# A nanobody interface with a Kentron PIN-family protein

The target was a putative PIN-family toxin component of a toxin-antitoxin system from unclassified Candidatus Kentron, possibly a single domain of it: MNEPYRAVIDTNVLVAGLYSASGASHQILQWVEQGEIVPFLSTTLLFEYEELLRRKQNSLLLTDREIDDVLDGFCSLAETRNIHFLWRPQLSDPKDDHVLELAVAASVADIITHNVKDFSRASSFGVRVIRPAELLLTLRKLRRDTPRSSIPSGELPWVH

The starting binder was a 119-residue nanobody (VHH): QVQLVESGGGLVQPGGSLRLSCAASGSTSGIMLWGWYRQAPGEQRESVASMRILLPPKYADSVKGRFTISRDNAKNTVALQMNSLKPEDTAVYYCHAAISLGGEAVDYWGQGTQVTVSS

Co-folded model of the target and the binder:
Amino acid sequence: MNEPYRAVIDTNVLVAGLYSASGASHQILQWVEQGEIVPFLSTTLLFEYEELLRRKQNSLLLTDREIDDVLDGFCSLAETRNIHFLWRPQLSDPKDDHVLELAVAASVADIITHNVKDFSRASSFGVRVIRPAELLLTLRKLRRDTPRSSIPSGELPWVH
Amino acid sequence: QVQLVESGGGLVQPGGSLRLSCAASGSTSGIMLWGWYRQAPGEQRESVASMRILLPPKYADSVKGRFTISRDNAKNTVALQMNSLKPEDTAVYYCHAAISLGGEAVDYWGQGTQVTVSS
């Protein structure tokens, strides 16, 4: 596997990874930063990221400017997709429909989330739902077995 | 639980360069913030540079453009490249790391390394 891993990262993984450095979510964010994971974004997911980061600002120890920098950095590392249609709702919690729709529209097989139960119908669309710890174990094994430096480095918007 | 060891300090002429390094050992997987601080005699310890995941590095105004913080994840080290050094940069430089424990940060400090900029 020489290509970067492509996935939709649910908001709870972003927040958990910024909250503590001692978990799988943090290591997944490190791999996003290093270009080993290419995240996919929609406008809706980006708005959800912003809303939750600002709500949890004090517990995350982030200033308003730092929240903007995280969002800008994620945008610069991500591939974006427009979602032009669809009937809603498809999930039992319709506020998660947009995450599944993004994974389908981007033709990515994986949603990374702590809350797998919210995506129980994802398999009907050929989309796998995986927890950060399971993904970490899988990707660490692949990186040890096939180490390559062919992955392009992403640039963050403040790196000039 | 975390031990930090600085190296690379020394005596240098004005305009010269030094590279400080800080090696971390122990339970280092939880480090969320790396930083460098300095303290001149009779002064308070001040932040020089810091970095956190998905954020740009931060620098004190007095060192912007001259100092660069960087991290080597494979070696659990953080470095401070110091260029165009001035006599006012003379200080003991301390490595700093912070770990989040249930939403509460715990700070670790190295023993410090002396940097002296003198003709």

The site combined a largely hydrophobic helical surface, including Leu29, Val70 and Phe74 and edged by acidic Glu33, Glu66 and Asp69, with target loops around Ala21, Leu61 and Trp158. The binder's CDR2 lay across the helices, while CDR1 and CDR3 met the first two loops. Numbering runs sequentially along each chain, without an antibody scheme.

All structures and binding effects here were computed, and however plausible, none was measured. Each design was made from, and compared with, the best one so far, called the baseline.

## CDR2 and CDR3

The first design changed proline 57 to threonine in CDR2 and serine 100 to threonine in CDR3. Pro57 had grazed the target's Trp158, and Ser100 had hydrogen-bonded to the backbone of its Tyr19. Predicted affinity was higher, and both mutations entered the baseline.

Thr57 lightly touched the target's Trp158 and His160, and Thr100 its Tyr19 and Leu61. The binder's Leu54 gained packing and a backbone hydrogen bond with Trp158, while Pro56 lost its packing there and both CDR3 hydrogen bonds to Tyr19 disappeared. Removing a proline may have let CDR2 settle differently, but neither mutation could be credited alone.

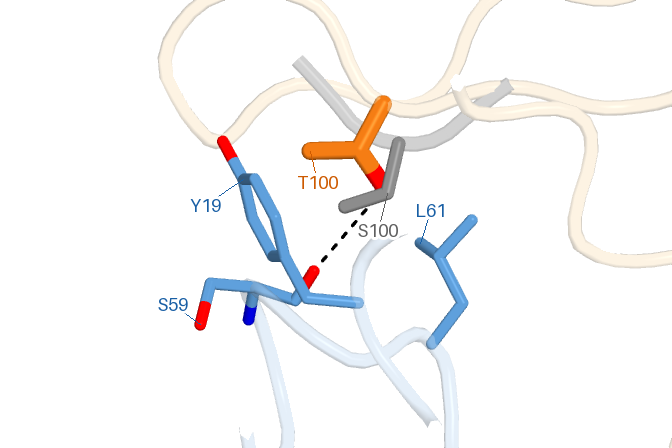
Serine 100 to threonine near Tyr19, Ser59 and Leu61, with the old binder laid onto the new pose, the old side chain gray, the new one orange and target residues blue. Dashes in these pictures mark polar contacts in a single prediction; some don't hold up in repeat predictions, and the text doesn't count them.

Next came leucine 54 to glutamate in CDR2. The leucine had packed against the target's Leu29, Phe74 and Trp158, its backbone hydrogen-bonding to Glu33 and Trp158. The calculation strongly disfavored the mutation and gave no reliable pose. Burying a carboxylate among hydrophobic side chains, close to another glutamate, was probably too costly.

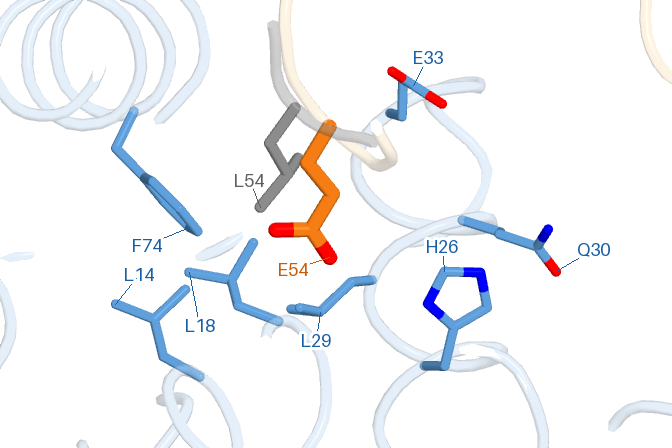
Leucine 54 to glutamate, laid onto the earlier pose, among target residues including Leu29, Glu33 and Phe74.

Another CDR2 design combined arginine 52 to tyrosine with lysine 58 to tyrosine. Arg52 had hydrogen-bonded to the target backbone at Leu60 and Leu61, and Lys58 had formed a salt bridge with Glu66. Predicted affinity was far lower, and the binder could not be placed with confidence. Tyrosine offers neither arginine's several hydrogen-bond donors nor lysine's charge, so either loss could have been responsible.

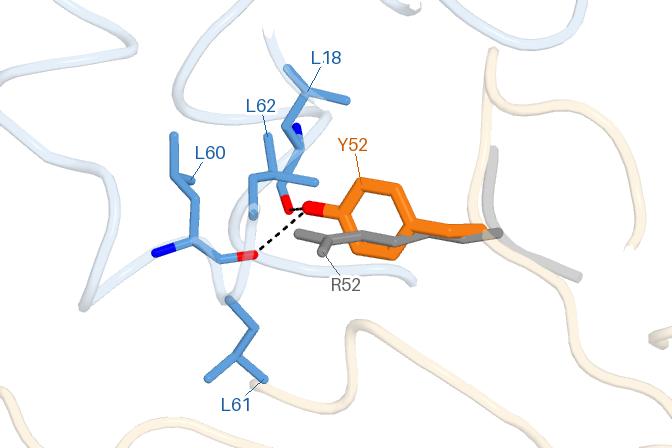
Arginine 52 to tyrosine beside the target's Leu18, Leu60, Leu61 and Leu62.

In CDR3, glutamate 104 to tryptophan replaced a residue that had no consistent contact with the target. This was predicted to improve binding and was carried forward. Trp104 only brushed the target's Leu61, but the binder's Thr100 now packed on Leu61, Ile53 on Glu33 and Leu55 on Asp69, while Leu54 lost its hydrogen bond to Trp158. The benefit may have been indirect, through a better-seated loop or the removal of a negative charge from a binder facing an acid-edged site.

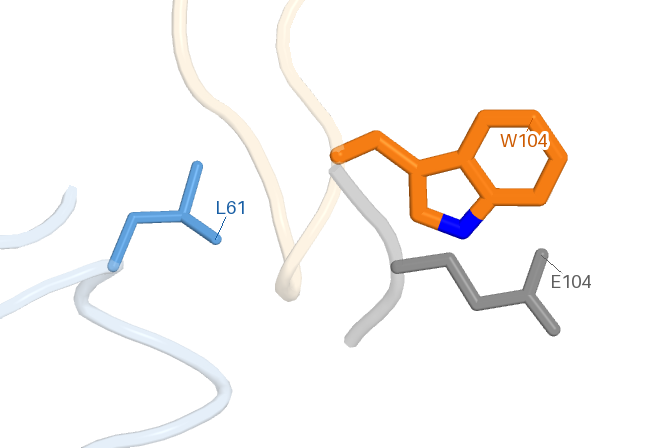
Glutamate 104 to tryptophan near the target's Leu61.

## The glycines of CDR1 and CDR3

Glycine 30 to threonine altered a CDR1 position that had rested lightly against the target's Ala21 and Ser22. Predicted affinity fell sharply. Thr30 packed on Ser22, but in CDR2, Ile53 lost its packing on the target's Glu33 and Leu54 lost Val70. A branched side chain may have distorted CDR1 or nudged the binder away from the helices.

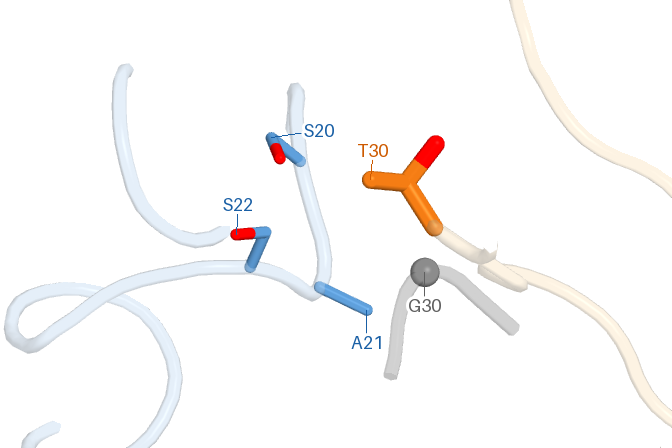
Glycine 30 to threonine beside the target's Ser20, Ala21 and Ser22.

The following design changed glycine 103 to arginine in CDR3, where the baseline had a backbone-to-backbone hydrogen bond with the target's Ser59. It was strongly disfavored by the calculation. Arg103 lacked that bond and merely skimmed Asn58, Ser59 and Leu61. Glycine adopts backbone angles that are difficult for other residues, and the close approach to Ser59 may have required them.

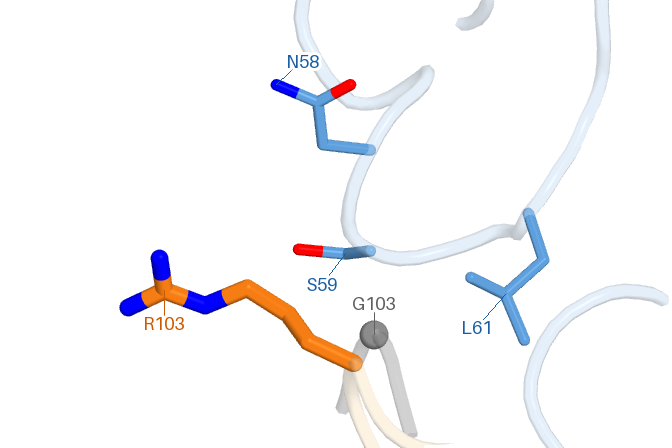
Glycine 103 to arginine near the target's Asn58, Ser59 and Leu61.

Glycine 102 to histidine was then paired with glycine 103 to tryptophan. The backbone of Gly102 had hydrogen-bonded to the target's Tyr19, and that of Gly103 to Ser59. Together the mutations were predicted to impair binding greatly. His102 made only glancing contacts with Tyr19, Asn58, Ser59 and Leu61, Trp103 made no lasting ones, and the binder's Ile53 lost its packing on Glu33. This again suggested that the CDR3 tip needed small, flexible residues, although the two effects were not separated.

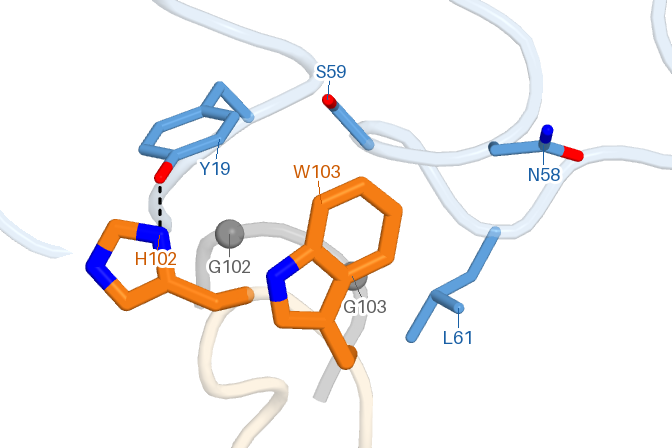
Glycine 102 to histidine and glycine 103 to tryptophan near the target's Tyr19, Asn58, Ser59 and Leu61.

## The helical face and the Ala21 loop

In CDR2, leucine 55 to isoleucine reshaped a side chain that had packed on the target's Glu66, Asp69 and Val70. The calculation favored it, and it became part of the baseline. Ile55 kept only the Glu66 packing, while its neighbor Leu54 gained packing on the target's Glu33. The contacts did not clearly explain the gain, though branching nearer the backbone may have positioned Leu54 better.

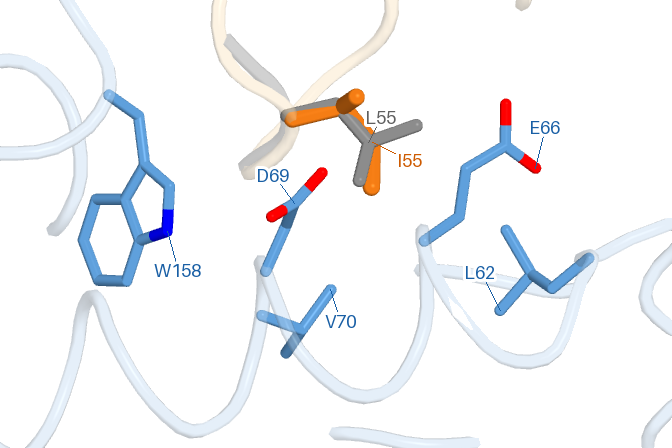
Leucine 55 to isoleucine among target residues including Glu66, Asp69 and Val70.

Serine 29 to histidine enlarged a CDR1 residue that had just reached the target's Ala21 and Ser22. Predicted affinity was essentially unchanged, and the baseline kept serine. His29 packed on Ser22, a contact at the edge of the site that apparently brought little net benefit.

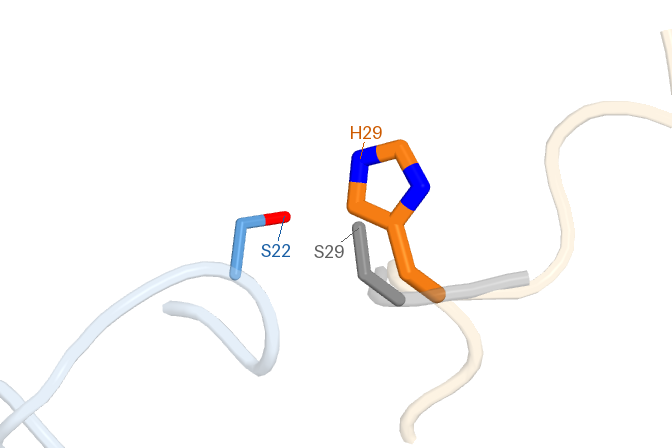
Serine 29 to histidine beside the target's Ser22.

Also in CDR1, methionine 32 to valine replaced a side chain that had packed on the target's Leu18, Ser20, Ala21 and His26. The mutation was predicted to impair binding. Val32 retained only Ser20. The binder's Ser29 gained backbone-to-backbone hydrogen bonds with Ala21 and Ser22, but Gly103 lost its bond to the target's Ser59. Valine was probably too short to fill the space that the long, flexible methionine had occupied.

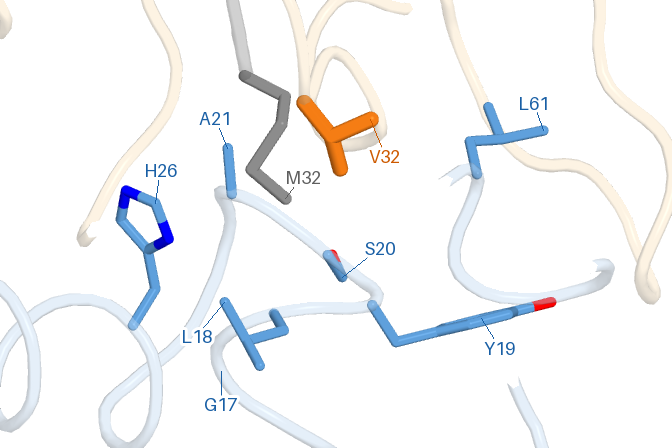
Methionine 32 to valine among target residues including Leu18, Ser20, Ala21 and His26.

## CDR2 and its neighboring loops

Arginine 52 to tryptophan in CDR2 came together with tryptophan 104 to phenylalanine in CDR3. In the baseline, Arg52 had hydrogen-bonded to the target backbone at Leu18, Leu60 and Leu61 and packed on Leu62, whereas Trp104 had only grazed Leu61. Predicted affinity was much lower, with no dependable pose. The likelier cause was the loss of arginine, since a rigid indole could hardly reproduce those bonds, but a contribution from Phe104 was not excluded.

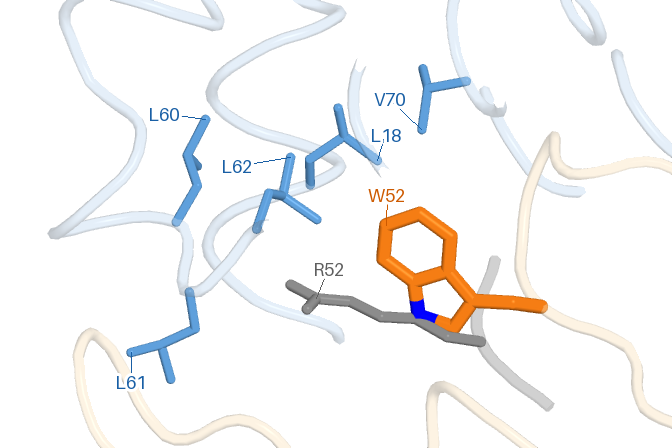
Arginine 52 to tryptophan among the target's Leu18, Leu60, Leu61, Leu62 and Val70.

Isoleucine 55 to tryptophan put a large ring where the binder had packed on the target's Glu66. The calculation disfavored it heavily and reached no trustworthy arrangement of the complex. Since leucine and isoleucine had both fitted, tryptophan was probably too bulky for the space against this helix.

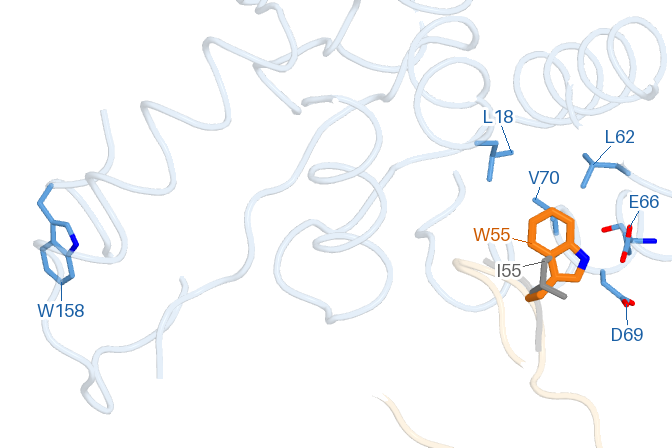
Isoleucine 55 to tryptophan near target residues including Glu66, Asp69, Val70 and Trp158.

The next design combined arginine 52 to lysine with isoleucine 55 to valine. Arg52 had linked the target backbone at Leu18, Leu60 and Leu61 and packed on Leu62, and Ile55 had lain against Glu66. Predicted affinity was lower. Lys52 kept only the Leu61 hydrogen bond and added a salt bridge with Glu66, on which Val55 still packed. Positive charge alone seemed not to replace arginine's broad guanidinium group, although the smaller valine may have shared the blame.

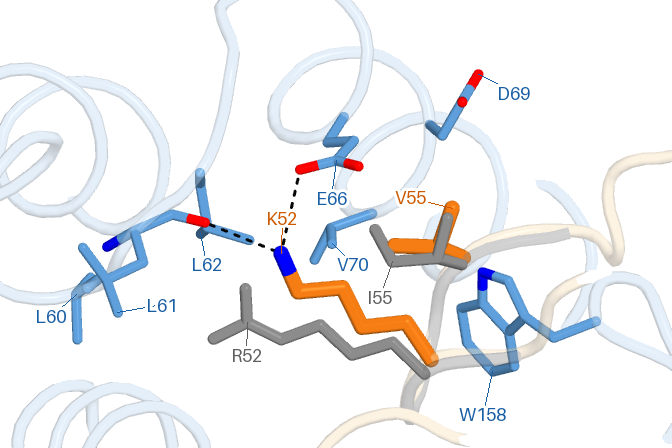
Arginine 52 to lysine and isoleucine 55 to valine near target residues including Leu60, Leu61, Leu62 and Glu66.

Tyrosine 59 to leucine, in CDR2, was tried with glycine 102 to arginine, in CDR3. Tyr59 had made marginal contact with the target's His160, and Gly102 with its Tyr19 and Ser59. The pair was predicted to impair binding severely, and the pose was too uncertain to read. Such light contacts did not account for the drop. Arginine may have crowded the CDR3 tip, or the tyrosine may have supported the nanobody's own structure.

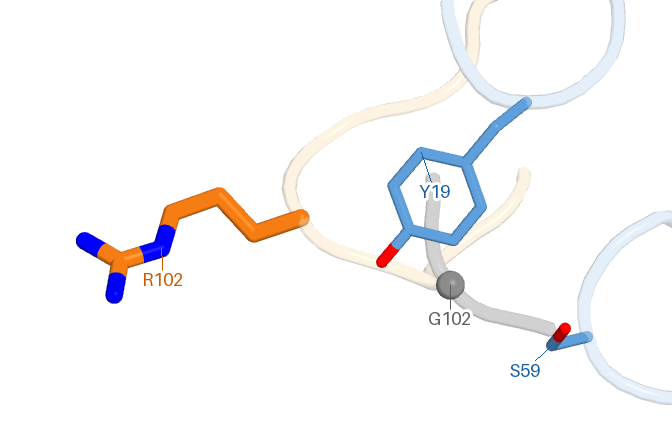
Glycine 102 to arginine, laid onto the earlier pose, near the target's Tyr19 and Ser59.

Serine 29 to isoleucine returned to the CDR1 position that had lightly touched the target's Ala21 and Ser22. The calculation disfavored this mutation. Ile29 packed on Ser22, as histidine had, but the binder's Gly103 lost its hydrogen bond to the target's Ser59. Because histidine had been tolerated, size alone was an unlikely cause, and isoleucine's branching or hydrophobicity may have shifted the fit.

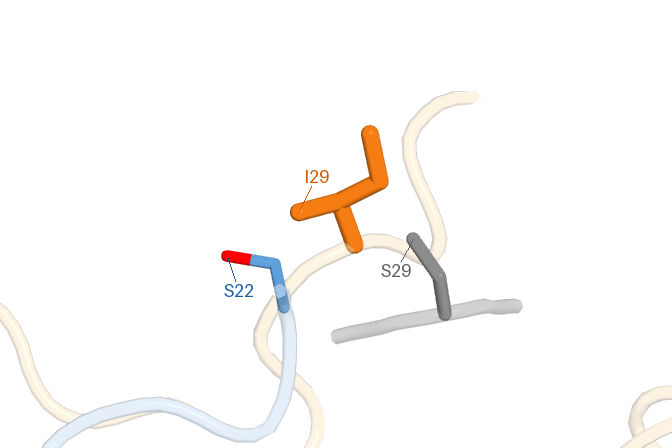
Serine 29 to isoleucine beside the target's Ser22.

Leucine 54 to phenylalanine enlarged the CDR2 residue that had packed on the target's Leu29, Glu33, Val70, Phe74 and Trp158, with backbone hydrogen bonds to Glu33 and Trp158. Predicted affinity was far lower. Phe54 kept most of these contacts and reached the target's Val32 and Leu77, while the binder's Ile55 gained packing on Asp69. However, both interactions with Trp158 were lost. The ring may have wedged deeper between the helices at the expense of that loop contact.

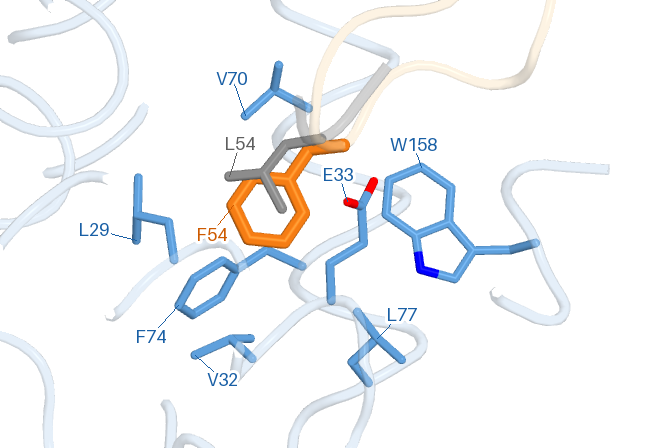
Leucine 54 to phenylalanine among the target's Leu29, Val32, Glu33, Val70, Phe74, Leu77 and Trp158.

## The resulting complex

The best design carried leucine 55 to isoleucine, proline 57 to threonine, serine 100 to threonine and glutamate 104 to tryptophan. Its interface was modelled with confidence, and its predicted affinity was far higher than that of the start.

Its sequence was: QVQLVESGGGLVQPGGSLRLSCAASGSTSGIMLWGWYRQAPGEQRESVASMRILIPTKYADSVKGRFTISRDNAKNTVALQMNSLKPEDTAVYYCHAAITLGGWAVDYWGQGTQVTVSS

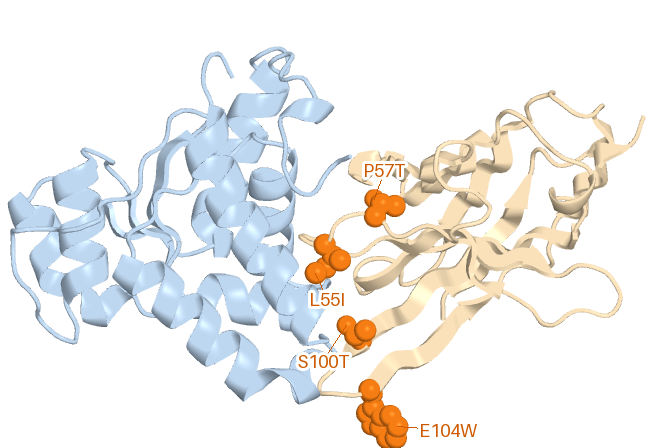
The whole final complex, with the target pale blue, the binder pale orange and side chains that differ from the start as orange spheres.

## What this target wants from a binder

The predictions favored an interface centered on CDR2. Binder position 54 needed a leucine-sized hydrophobe against the target's Leu29, Val70, Phe74 and Trp158, with both an acid and an aromatic ring strongly disfavored. Position 55 did best with isoleucine and rejected tryptophan. Position 52 appeared to need arginine to bond to the target backbone at Leu18, Leu60 and Leu61, though it was never mutated alone. Ile53 on the target's His26-to-Glu33 helix, Pro56 on Asp69 and the Lys58 salt bridge to Glu66 completed this face, without being tested individually.

Around that core, the calculation favored methionine over valine at binder position 32, serine or histidine over isoleucine at 29, and tryptophan over glutamate at 104. Thr57 and Thr100, which finally packed on the target's His160 and Leu61, were favored as a pair. The changes to avoid were bulk or charge in the hydrophobic center, loss of the backbone hydrogen bonds from Arg52 and Gly103, and replacement of the binder's glycines at 30, 102 and 103, since every design that altered one of those glycines had much lower predicted affinity.